A tryptophan on a strand of the target RecA, a bacterial DNA-repair protein, makes a natural landmark for this site. A short binder strand runs alongside it, while two binder helices reach over the neighboring loops and helices. The trials below revise an 84-residue minibinder, always starting from the best design so far, the parent. No laboratory measurement is involved: the structures are predicted, and each effect is called from how a structure prediction model scores the interface.

Target, RecA from Acidobacteriota: MRYTCTLASIYMRHLSLVKSLSHLQEEQKHSEEVALDAVGIALTRGTLSEFFGGASSGRTSLALNLLAKLTALGEVCAVVDSCDAFDPCSAAKSGVTLDSLLWVRCGGNLEQAFTAADYLVQAKGFGAVWLNLGGLPMQKLRMVPRTYWYRYRTRIKETPTLFVVTSEEPVAGSAAHRSFEIVRKDTVWSGLGRYKLLREFHLGLYSRKHFYGPQTAAKIEFDYSDV

Starting binder, the first parent: MRYFAFSIDFDDGKNAFEPVFFDDDDDDDDDFDEDVRDSFVSFLSRLFDIIEKAINDPDGDPEAVDFLLKILFEAEIYFEKFFR

Structure prediction before any mutation:
């Protein structure tokens, strides 16, 4: 029915075209799978994946690794930050290109986080939408109606968008195409004492839903020399 | 190294694109003006292309379209305020 473009939207589009000589980009290529080489898995575009584990498990580092890969390719991604847990400095050090990232802050409000994610997946053009549920009480998350999860799956189907959920416990049920428990195995440090730098996480990934391939230990590295 | 992040507050009806700078360098004025502006313009252009496709979907959810348009509107207000 009635969708009114604002004068601001029209003006901004015109201004962007005038200012950008590279606006005529080639059609973006979307492979069906995105490999997370550090952990030996692949995620299928247009599906919901969940990474769950304790607060120090490395689930956030894995989500950042995905965003780093996609934003480095020039894809625009979004993070829905339920409880102000997203740290842009840490994300940049993990390789995320922050000027390709939309950060939506939801102030600890569960319903707003789920609604924001729902609106973002309807844009159908984000490379990833990350719903970070860290900090929300699991008692409330267990009560989220299953229709929320199935609606996300339906809305991203046949789009390039990877929908990623991080939480302490599995929440998405059968709507998740992939569901991994993340367990921190150990860490590798350089330097001594209080001046140590974290070089690597070693993670165990345990598929909970569709076991195809090894349950593996994997590592995620941090490179401080290029930051 | 200078970088920024663009955020919007869903909660309070205010939408603010705020650059968050991660810079250990005290000399920041020249880098802020030129590189940040070009990056912001590039981001807005790509974000507009994504959102334009969504608003032209005849089966689109009006509430989602309104939210996506608000993102663009607030981003333009921020650009006019800080980069003009």
């Amino acid at each position: 029915m009635r969708y009114t473009c604002t004068l601001a939207s029209i003006y901004m589009r015109h201004l962007s075209l005038v200012k950008s000589l590279s606006h005529l980009q080639e059609e973006q290529k979307h492979s069906e799978e995105v490999a997370l080489d550090a952990v030996g898995i692949a995620l299928t575009r247009g599906t919901l994946s969940e990474f769950f584990g304790g607060a120090s498990s490395g689930r956030t580092s894995l989500a950042l690794n995905l965003l780093a890969k996609l934003t480095a390719l020039g894809e625009v991604c979004a993070v829905v930050d339920s409880c102000d847990a997203f740290d842009p400095c840490s994300a940049a050090k993990s390789g995320v290109t922050l000027d390709s990232l939309l950060w939506v802050r939801c102030g600890g409000n569960l319903e707003q986080a789920f609604t924001a994610a729902d609106y973002l997946v309807q844009a159908k053009g984000f490379g990833a939408v990350w719903l970070n549920l860290g900090g929300l009480p699991m008692q409330k998350l267990r009560m989220v109606p299953r229709t929320y999860w199935y609606r996300y799956r339906t809305r991203i189907k046949e789009t390039p968008t990877l929908f990623v959920v991080t939480s302490e416990e599995p929440v998405a049920g059968s709507a998740a195409h992939r569901s991994f428990e993340i367990v921190r195995k150990d860490t590798v440090w350089s330097g001594l004492g209080r001046y140590k730098l974290l070089r690597e996480f070693h993670l165990g990934l345990y598929s909970r839903k569709h076991f195809y391939g090894p349950q593996t230990a994997a590592k995620i590295e941090f490179d401080y020399s290029d930051v | 190294m200078r970088y920024f992040a663009f955020s919007i507050d869903f909660d309070d009806g205010k939408n603010a694109f705020e650059p968050v700078f991660f810079d250990d360098d005290d000399d920041d004025d020249d880098d802020f003006d030129e590189d940040v502006r070009d990056s912001f313009v590039s981001f807005l252009s790509r974000l507009f292309d994504i959102i334009e496709k969504a608003i032209n979907d005849p089966d689109g959810d009006p509430e989602a379209v309104d939210f996506l348009l608000k993102i663009l509107f607030e981003a333009e207000i921020y650009f006019e305020k800080f980069f003009r």

The landmark is target Trp103. In the starting model, the backbones of binder Phe6 and Ile8 hydrogen-bond with it, and those of Ile8 and Phe10 do the same with target Arg105. Phe10 also rests its ring among target Val104, Gln112, Thr115, Ala116 and Tyr119. On the first helix, binder Arg46 reaches target Asp99 and Ser100.

Is the Met1Ile + Ala5Arg + Phe10Ala + Ser39Tyr variant predicted to strengthen or weaken binding to the target?

Prediction: it weakens it, so the parent stays. Ala10 keeps the backbone bond with target Arg105 but loses the ring's contacts with Val104, Gln112, Thr115, Ala116 and Tyr119, touching only Cys106 instead. Arg5 gives up target Pro88, and Tyr39 loses a hydrogen bond to Asp99. Alanine is probably too small to fill the space of a phenylalanine, though four edits share the result.

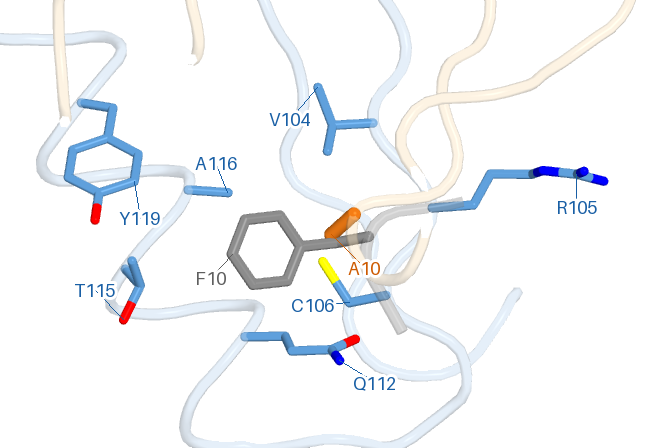
Phe10Ala, with the old side chain gray, the new one orange and target residues Val104, Arg105, Cys106, Gln112, Thr115, Ala116 and Tyr119 blue. Each close-up shows one of several predicted models, with close polar atoms joined by dashes; the text follows the consensus of the predictions, so the two can differ.

Tag the Ile8Leu + Phe22Val + Glu52Gln + Gly60Val variant with one of: better, worse, tie.

Prediction: tie, and the parent is unchanged. Leu8 keeps its backbone bonds with target Trp103 and Arg105 but loses contact with Val104. Val22, on the second strand, still meets target Pro88, Cys89 and Leu98. Val60 gains contact with target Gln122, and residue 52 touches nothing before or after. The swaps at 8 and 22 stay nonpolar, which may be why so little changes.

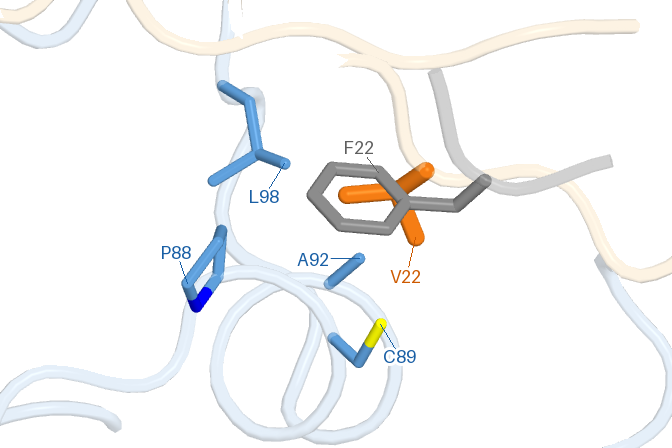
Phe22Val beside target residues Pro88, Cys89, Ala92 and Leu98.

Suppose Tyr3Trp + Arg37His + Leu47Ala + Ile55Leu were introduced into the binder. What would happen to its binding?

Prediction: it would probably weaken, and the parent stands. Trp3 keeps Tyr3's contacts with target Ala92 and Leu98 and adds Cys89. Ala47, on the first helix, loses target Phe126, while positions 37 and 55 have no steady contact either way. Elsewhere, binder Phe43 loses Asp99 and Ser100. These contacts do not show which edit does the harm.

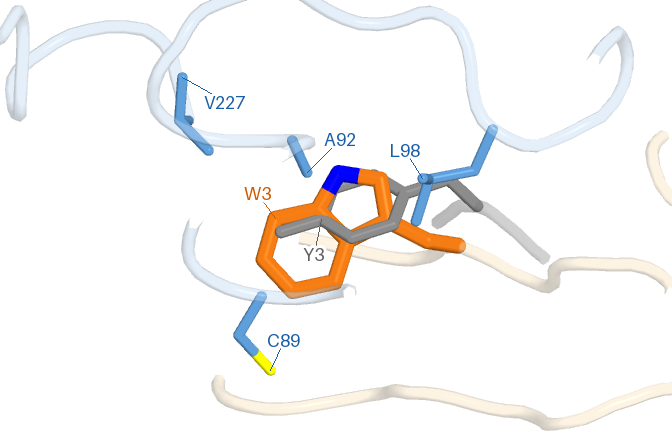
Tyr3Trp near target residues Cys89, Ala92, Leu98 and Val227.

Is the Tyr3Met + Ser7Trp + Phe10Ser + Ala54Trp variant predicted to strengthen or weaken binding to the target?

Prediction: it weakens it by a large margin, and the parent is kept. Met3 gathers new neighbors, target Phe86, Pro88, Leu101 and Trp103, and Trp54 adds Gln122 and Lys124. Yet Ser10 loses the backbone bond with Arg105 and merely grazes Asn109 and Gln112. Ile8 also loses its bond with Trp103, and Asp9 its salt bridge with Arg105. Small, polar serine is likely a poor stand-in for an aromatic ring, but the edits are not separated.

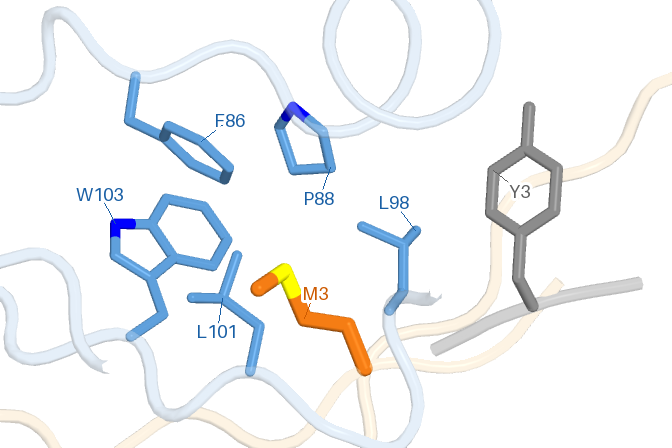
Tyr3Met, with the old binder laid onto the new pose, near target residues Phe86, Pro88, Leu98, Leu101 and Trp103.

Tag the Leu47Gly + Glu52Arg variant with one of: better, worse, tie.

Prediction: tie, with no change of parent. Gly47 gives up Leu47's contact with target Phe126, and Arg52 makes no steady contact of its own. As the pose shifts, binder Val20 gains Trp103 while Phe43 loses Asp99 and Ser100. The side chain at 47 seems dispensable here, at least in this pairing.

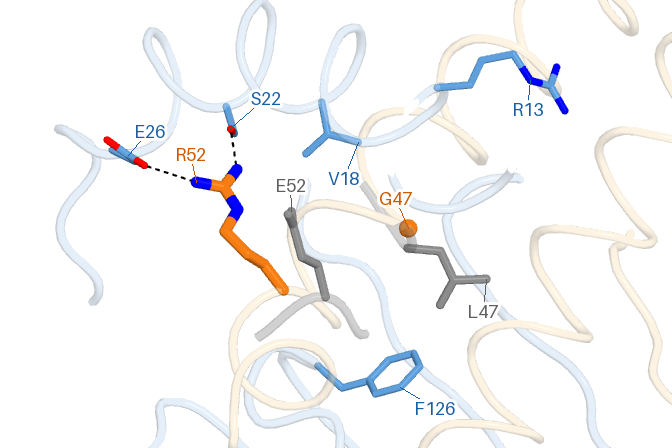
Leu47Gly and Glu52Arg near target residues Arg13, Val18, Ser22, Glu26 and Phe126.

Suppose Phe6Gln + Glu80Phe were introduced into the binder. What would happen to its binding?

Prediction: it would probably weaken, so the parent holds. Gln6 keeps the backbone bond with target Trp103, and residue 80 has no steady contact before or after. The shifted pose even gains a salt bridge between binder Asp49 and target Lys19. The contacts leave the loss unexplained; trading a large nonpolar side chain for a polar one is a possible reason.

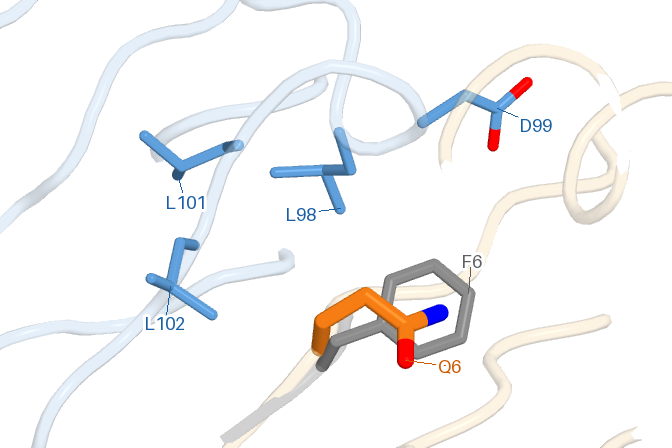
Phe6Gln near target residues Leu98, Asp99, Leu101 and Leu102.

Is the Glu52Trp + Asp61Tyr variant predicted to strengthen or weaken binding to the target?

Prediction: neither; binding stays about the same, and so does the parent. Asp61, in the loop between the helices, hydrogen-bonds to target Gln122 but lies near the like charge of target Asp118. Tyr61 gives up that bond and lies against Gln122, Lys124 and Arg155 instead. Trp52 finds no steady contact. The tyrosine's broader contact may offset the lost hydrogen bond.

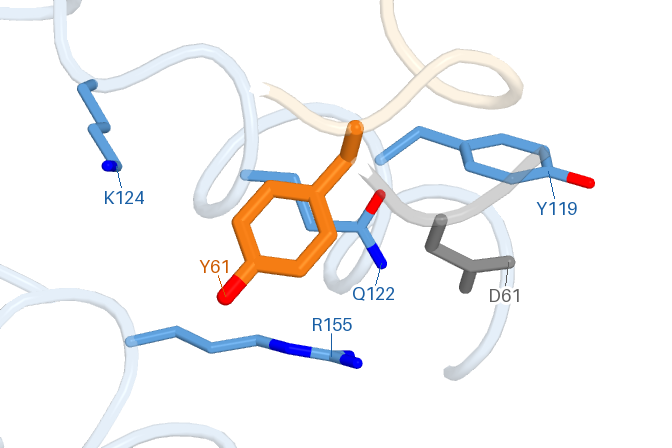
Asp61Tyr near target residues Tyr119, Gln122, Lys124 and Arg155.

Tag the Phe48Lys + Leu72Tyr variant with one of: better, worse, tie.

Prediction: tie, and neither edit is carried forward. Both positions start without steady contact. Lys48 now meets target Leu15, and Tyr72 meets target Tyr11. Meanwhile binder Phe10 loses Tyr119, and Phe43 loses Asp99 and Ser100. The gains and losses may roughly cancel.

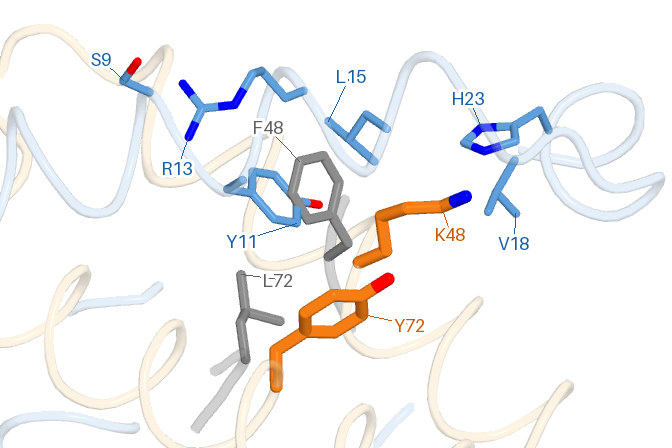
Phe48Lys and Leu72Tyr near target residues Ser9, Tyr11, Arg13, Leu15, Val18 and His23.

Suppose Phe6Tyr + Ile8Leu + Arg46Leu + Phe79Trp were introduced into the binder. What would happen to its binding?

Prediction: it would probably weaken, and the parent remains. Tyr6 and Leu8 keep the contacts of the residues they replace, and residue 79 has none to lose. The clear change is at 46: Leu46 still touches target Val76 but loses the hydrogen bonds to Ser100 and to the backbones of Gly74 and Asp99. A leucine side chain cannot make such bonds, a likely cost, though not one isolated from the other edits.

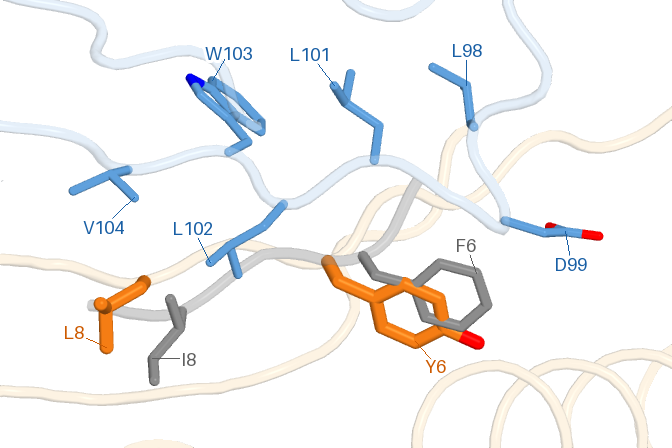
Phe6Tyr and Ile8Leu near target residues Leu98, Asp99, Leu101, Leu102, Trp103 and Val104.

Is the Tyr3Asp + Ile8Leu + Ile55Glu + Phe79Met variant predicted to strengthen or weaken binding to the target?

Prediction: neither; binding stays about the same, and the parent goes on unchanged. Asp3 loses target Ala92 and Leu98 altogether. Leu8 holds all of Ile8's contacts, Glu55 makes none, and Met79 only brushes Arg13. Binder Asp61 also moves away from the like charge of Asp118, which may help offset the losses.

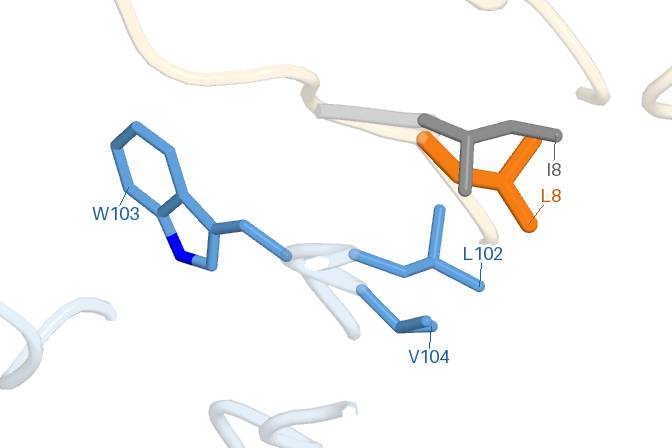
Ile8Leu near target residues Leu102, Trp103 and Val104.

Tag the Ile8Phe + Gly60Val variant with one of: better, worse, tie.

Prediction: better. Both edits are carried forward, and this variant becomes the parent. Phe8 keeps the backbone bonds with target Trp103 and Arg105, though it loses Val104. Val60 touches Gln122, and next to it Asp61 gains a backbone hydrogen bond to Gln122 and a salt bridge with target Arg155. Against that, Asp9 loses its salt bridge with Arg105. Opposite charges at Asp61 and Arg155 plausibly help, but the two edits' shares remain unknown.

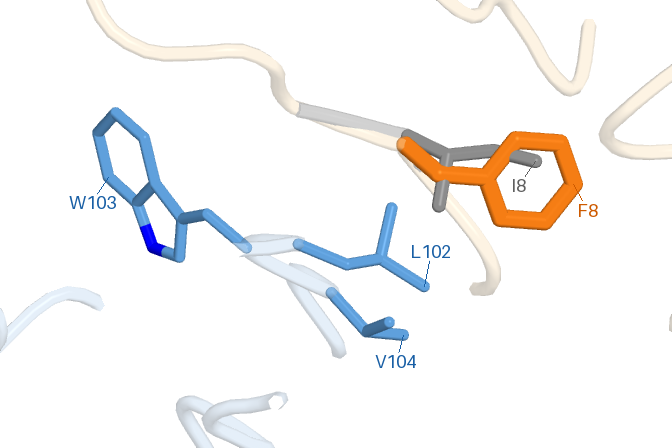
Ile8Phe near target residues Leu102, Trp103 and Val104.

Suppose Ala5Ile + Phe10Gln + Leu47Ile + Phe67Leu were introduced into the binder. What would happen to its binding?

Prediction: it would probably weaken greatly, so the new parent stays. Gln10 loses the backbone bond with target Arg105 and only skims Gln112, Thr115 and Tyr119. Leu67, on the second helix, keeps Tyr119 but drops Ala116 and Leu120. Ile5 trades Pro88 for Arg105, and Ile47 keeps Phe126. Replacing a ring with a polar chain at 10 is a likely part of the loss, in company with three other edits.

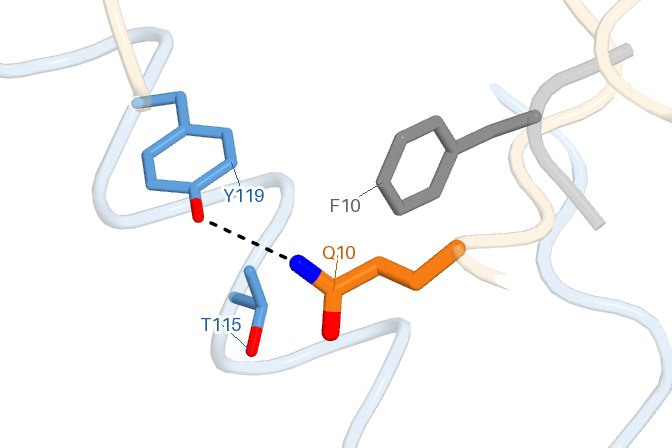
Phe10Gln, with the old binder laid onto the new pose, near target residues Thr115 and Tyr119.

Is the Phe6His + Ala64Trp variant predicted to strengthen or weaken binding to the target?

Prediction: it weakens it by a large margin, and the parent is retained. On contacts alone this is surprising. His6 keeps the backbone bond with Trp103 and adds a side-chain hydrogen bond to the backbone of Asp99, while Trp64 keeps target Tyr119 and Gln122 and adds Ala123. Binder Phe43 does lose Ser100 and Leu101, but the contacts do not account for so large a drop.

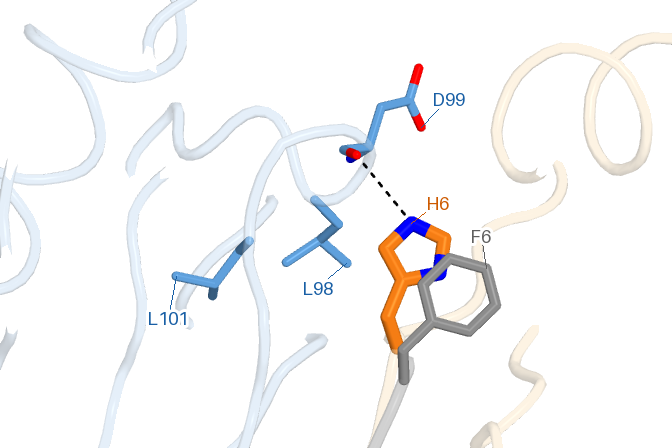
Phe6His near target residues Leu98, Asp99 and Leu101.

Tag the Tyr3Gln + Asp11Thr + Arg46Lys + Tyr78Lys variant with one of: better, worse, tie.

Prediction: better. All four edits are carried forward, giving a new parent. Thr11 loses target Cys106 but keeps Gly107 and adds a side-chain hydrogen bond to its backbone. Lys46 keeps Val76 and Ser100, and swaps a hydrogen bond to the backbone of Asp99 for a salt bridge with that residue. Gln3 touches Ala92 and Leu98 only lightly, and Lys78 touches nothing. A positive lysine facing a negative aspartate is a sensible match, though no edit can claim the gain alone.

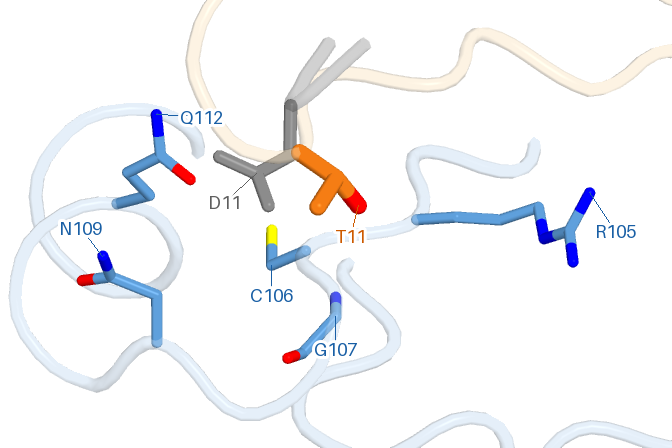
Asp11Thr near target residues Arg105, Cys106, Gly107, Asn109 and Gln112.

Suppose Phe6Arg + Phe10His + Glu63Ile + Ile71Met were introduced into the binder. What would happen to its binding?

Prediction: it would probably weaken greatly, and the parent stays. Arg6 gains a salt bridge with target Asp99, but Lys46 loses its own. His10 keeps the backbone bond with Arg105 and hydrogen-bonds to Gln112 through its side chain, yet loses Thr115. Ile63 still meets Tyr119, and Met71 still meets Leu102. Two positive side chains may be competing for one aspartate, which would leave little net gain.

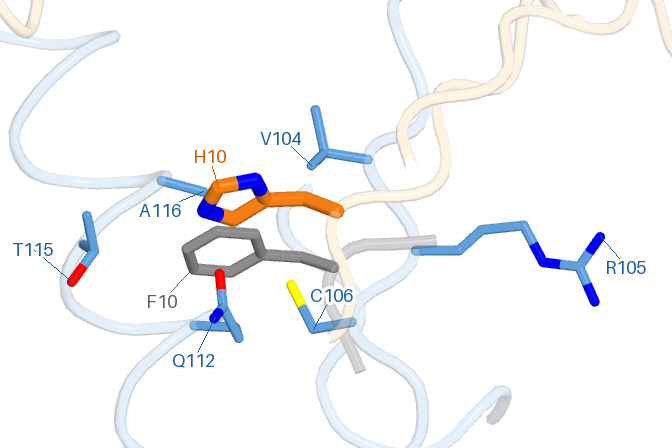
Phe10His near target residues Val104, Arg105, Cys106, Gln112, Thr115 and Ala116.

The best design overall is therefore the starting binder with Ile8Phe + Gly60Val + Tyr3Gln + Asp11Thr + Arg46Lys + Tyr78Lys. It is predicted to bind far better than the start, with a confidently modelled interface.

Final binder: MRQFAFSFDFTDGKNAFEPVFFDDDDDDDDDFDEDVRDSFVSFLSKLFDIIEKAINDPDVDPEAVDFLLKILFEAEIKFEKFFR

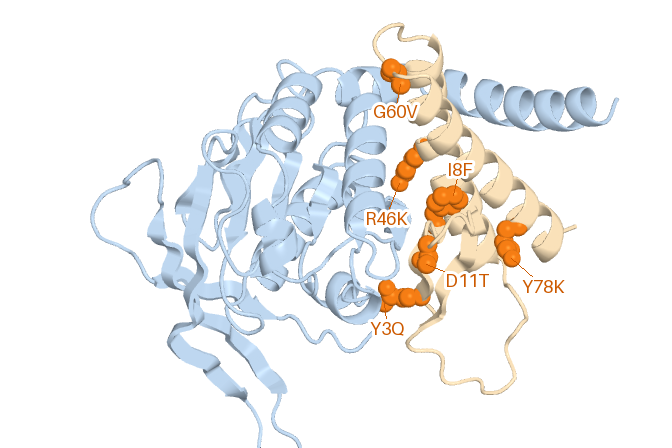
The whole final complex, with the target pale blue, the binder pale orange and the side chains that differ from the start shown as orange spheres.

What does this target want from a binder? The predictions favor a strand whose backbone pairs with target Trp103 and Arg105, with phenylalanine at binder positions 6 and 10. At 10, alanine, serine, glutamine and histidine all appear in weakened variants; at 6, so do tyrosine, glutamine, histidine and arginine. Every one of those variants carries other edits too, so the pattern is suggestive rather than proven. Position 8 accepts leucine without clear benefit, and phenylalanine there belongs to an improved pair.

Near target Asp99 and Ser100, position 46 favors a positive, hydrogen-bonding side chain: arginine and lysine serve, while leucine appears in a weakened variant. Threonine at 11 suits the loop at Gly107 in the one variant that tries it. Valine at 60 adds contact with Gln122, in one tie and one improvement. Aspartate at 61 can reach Gln122 and Arg155, though tyrosine there also gives a tie.

Position 3 looks forgiving, since aspartate comes with a tie and glutamine with a gain. Position 47 is unsettled: glycine comes with a tie, but alanine and isoleucine with losses. The predictions advise against small or polar replacements for Phe10 and against replacing Phe6, even when the new side chain gains a bond. New contacts alone are a poor guide, because several variants that gain them are still predicted to bind worse.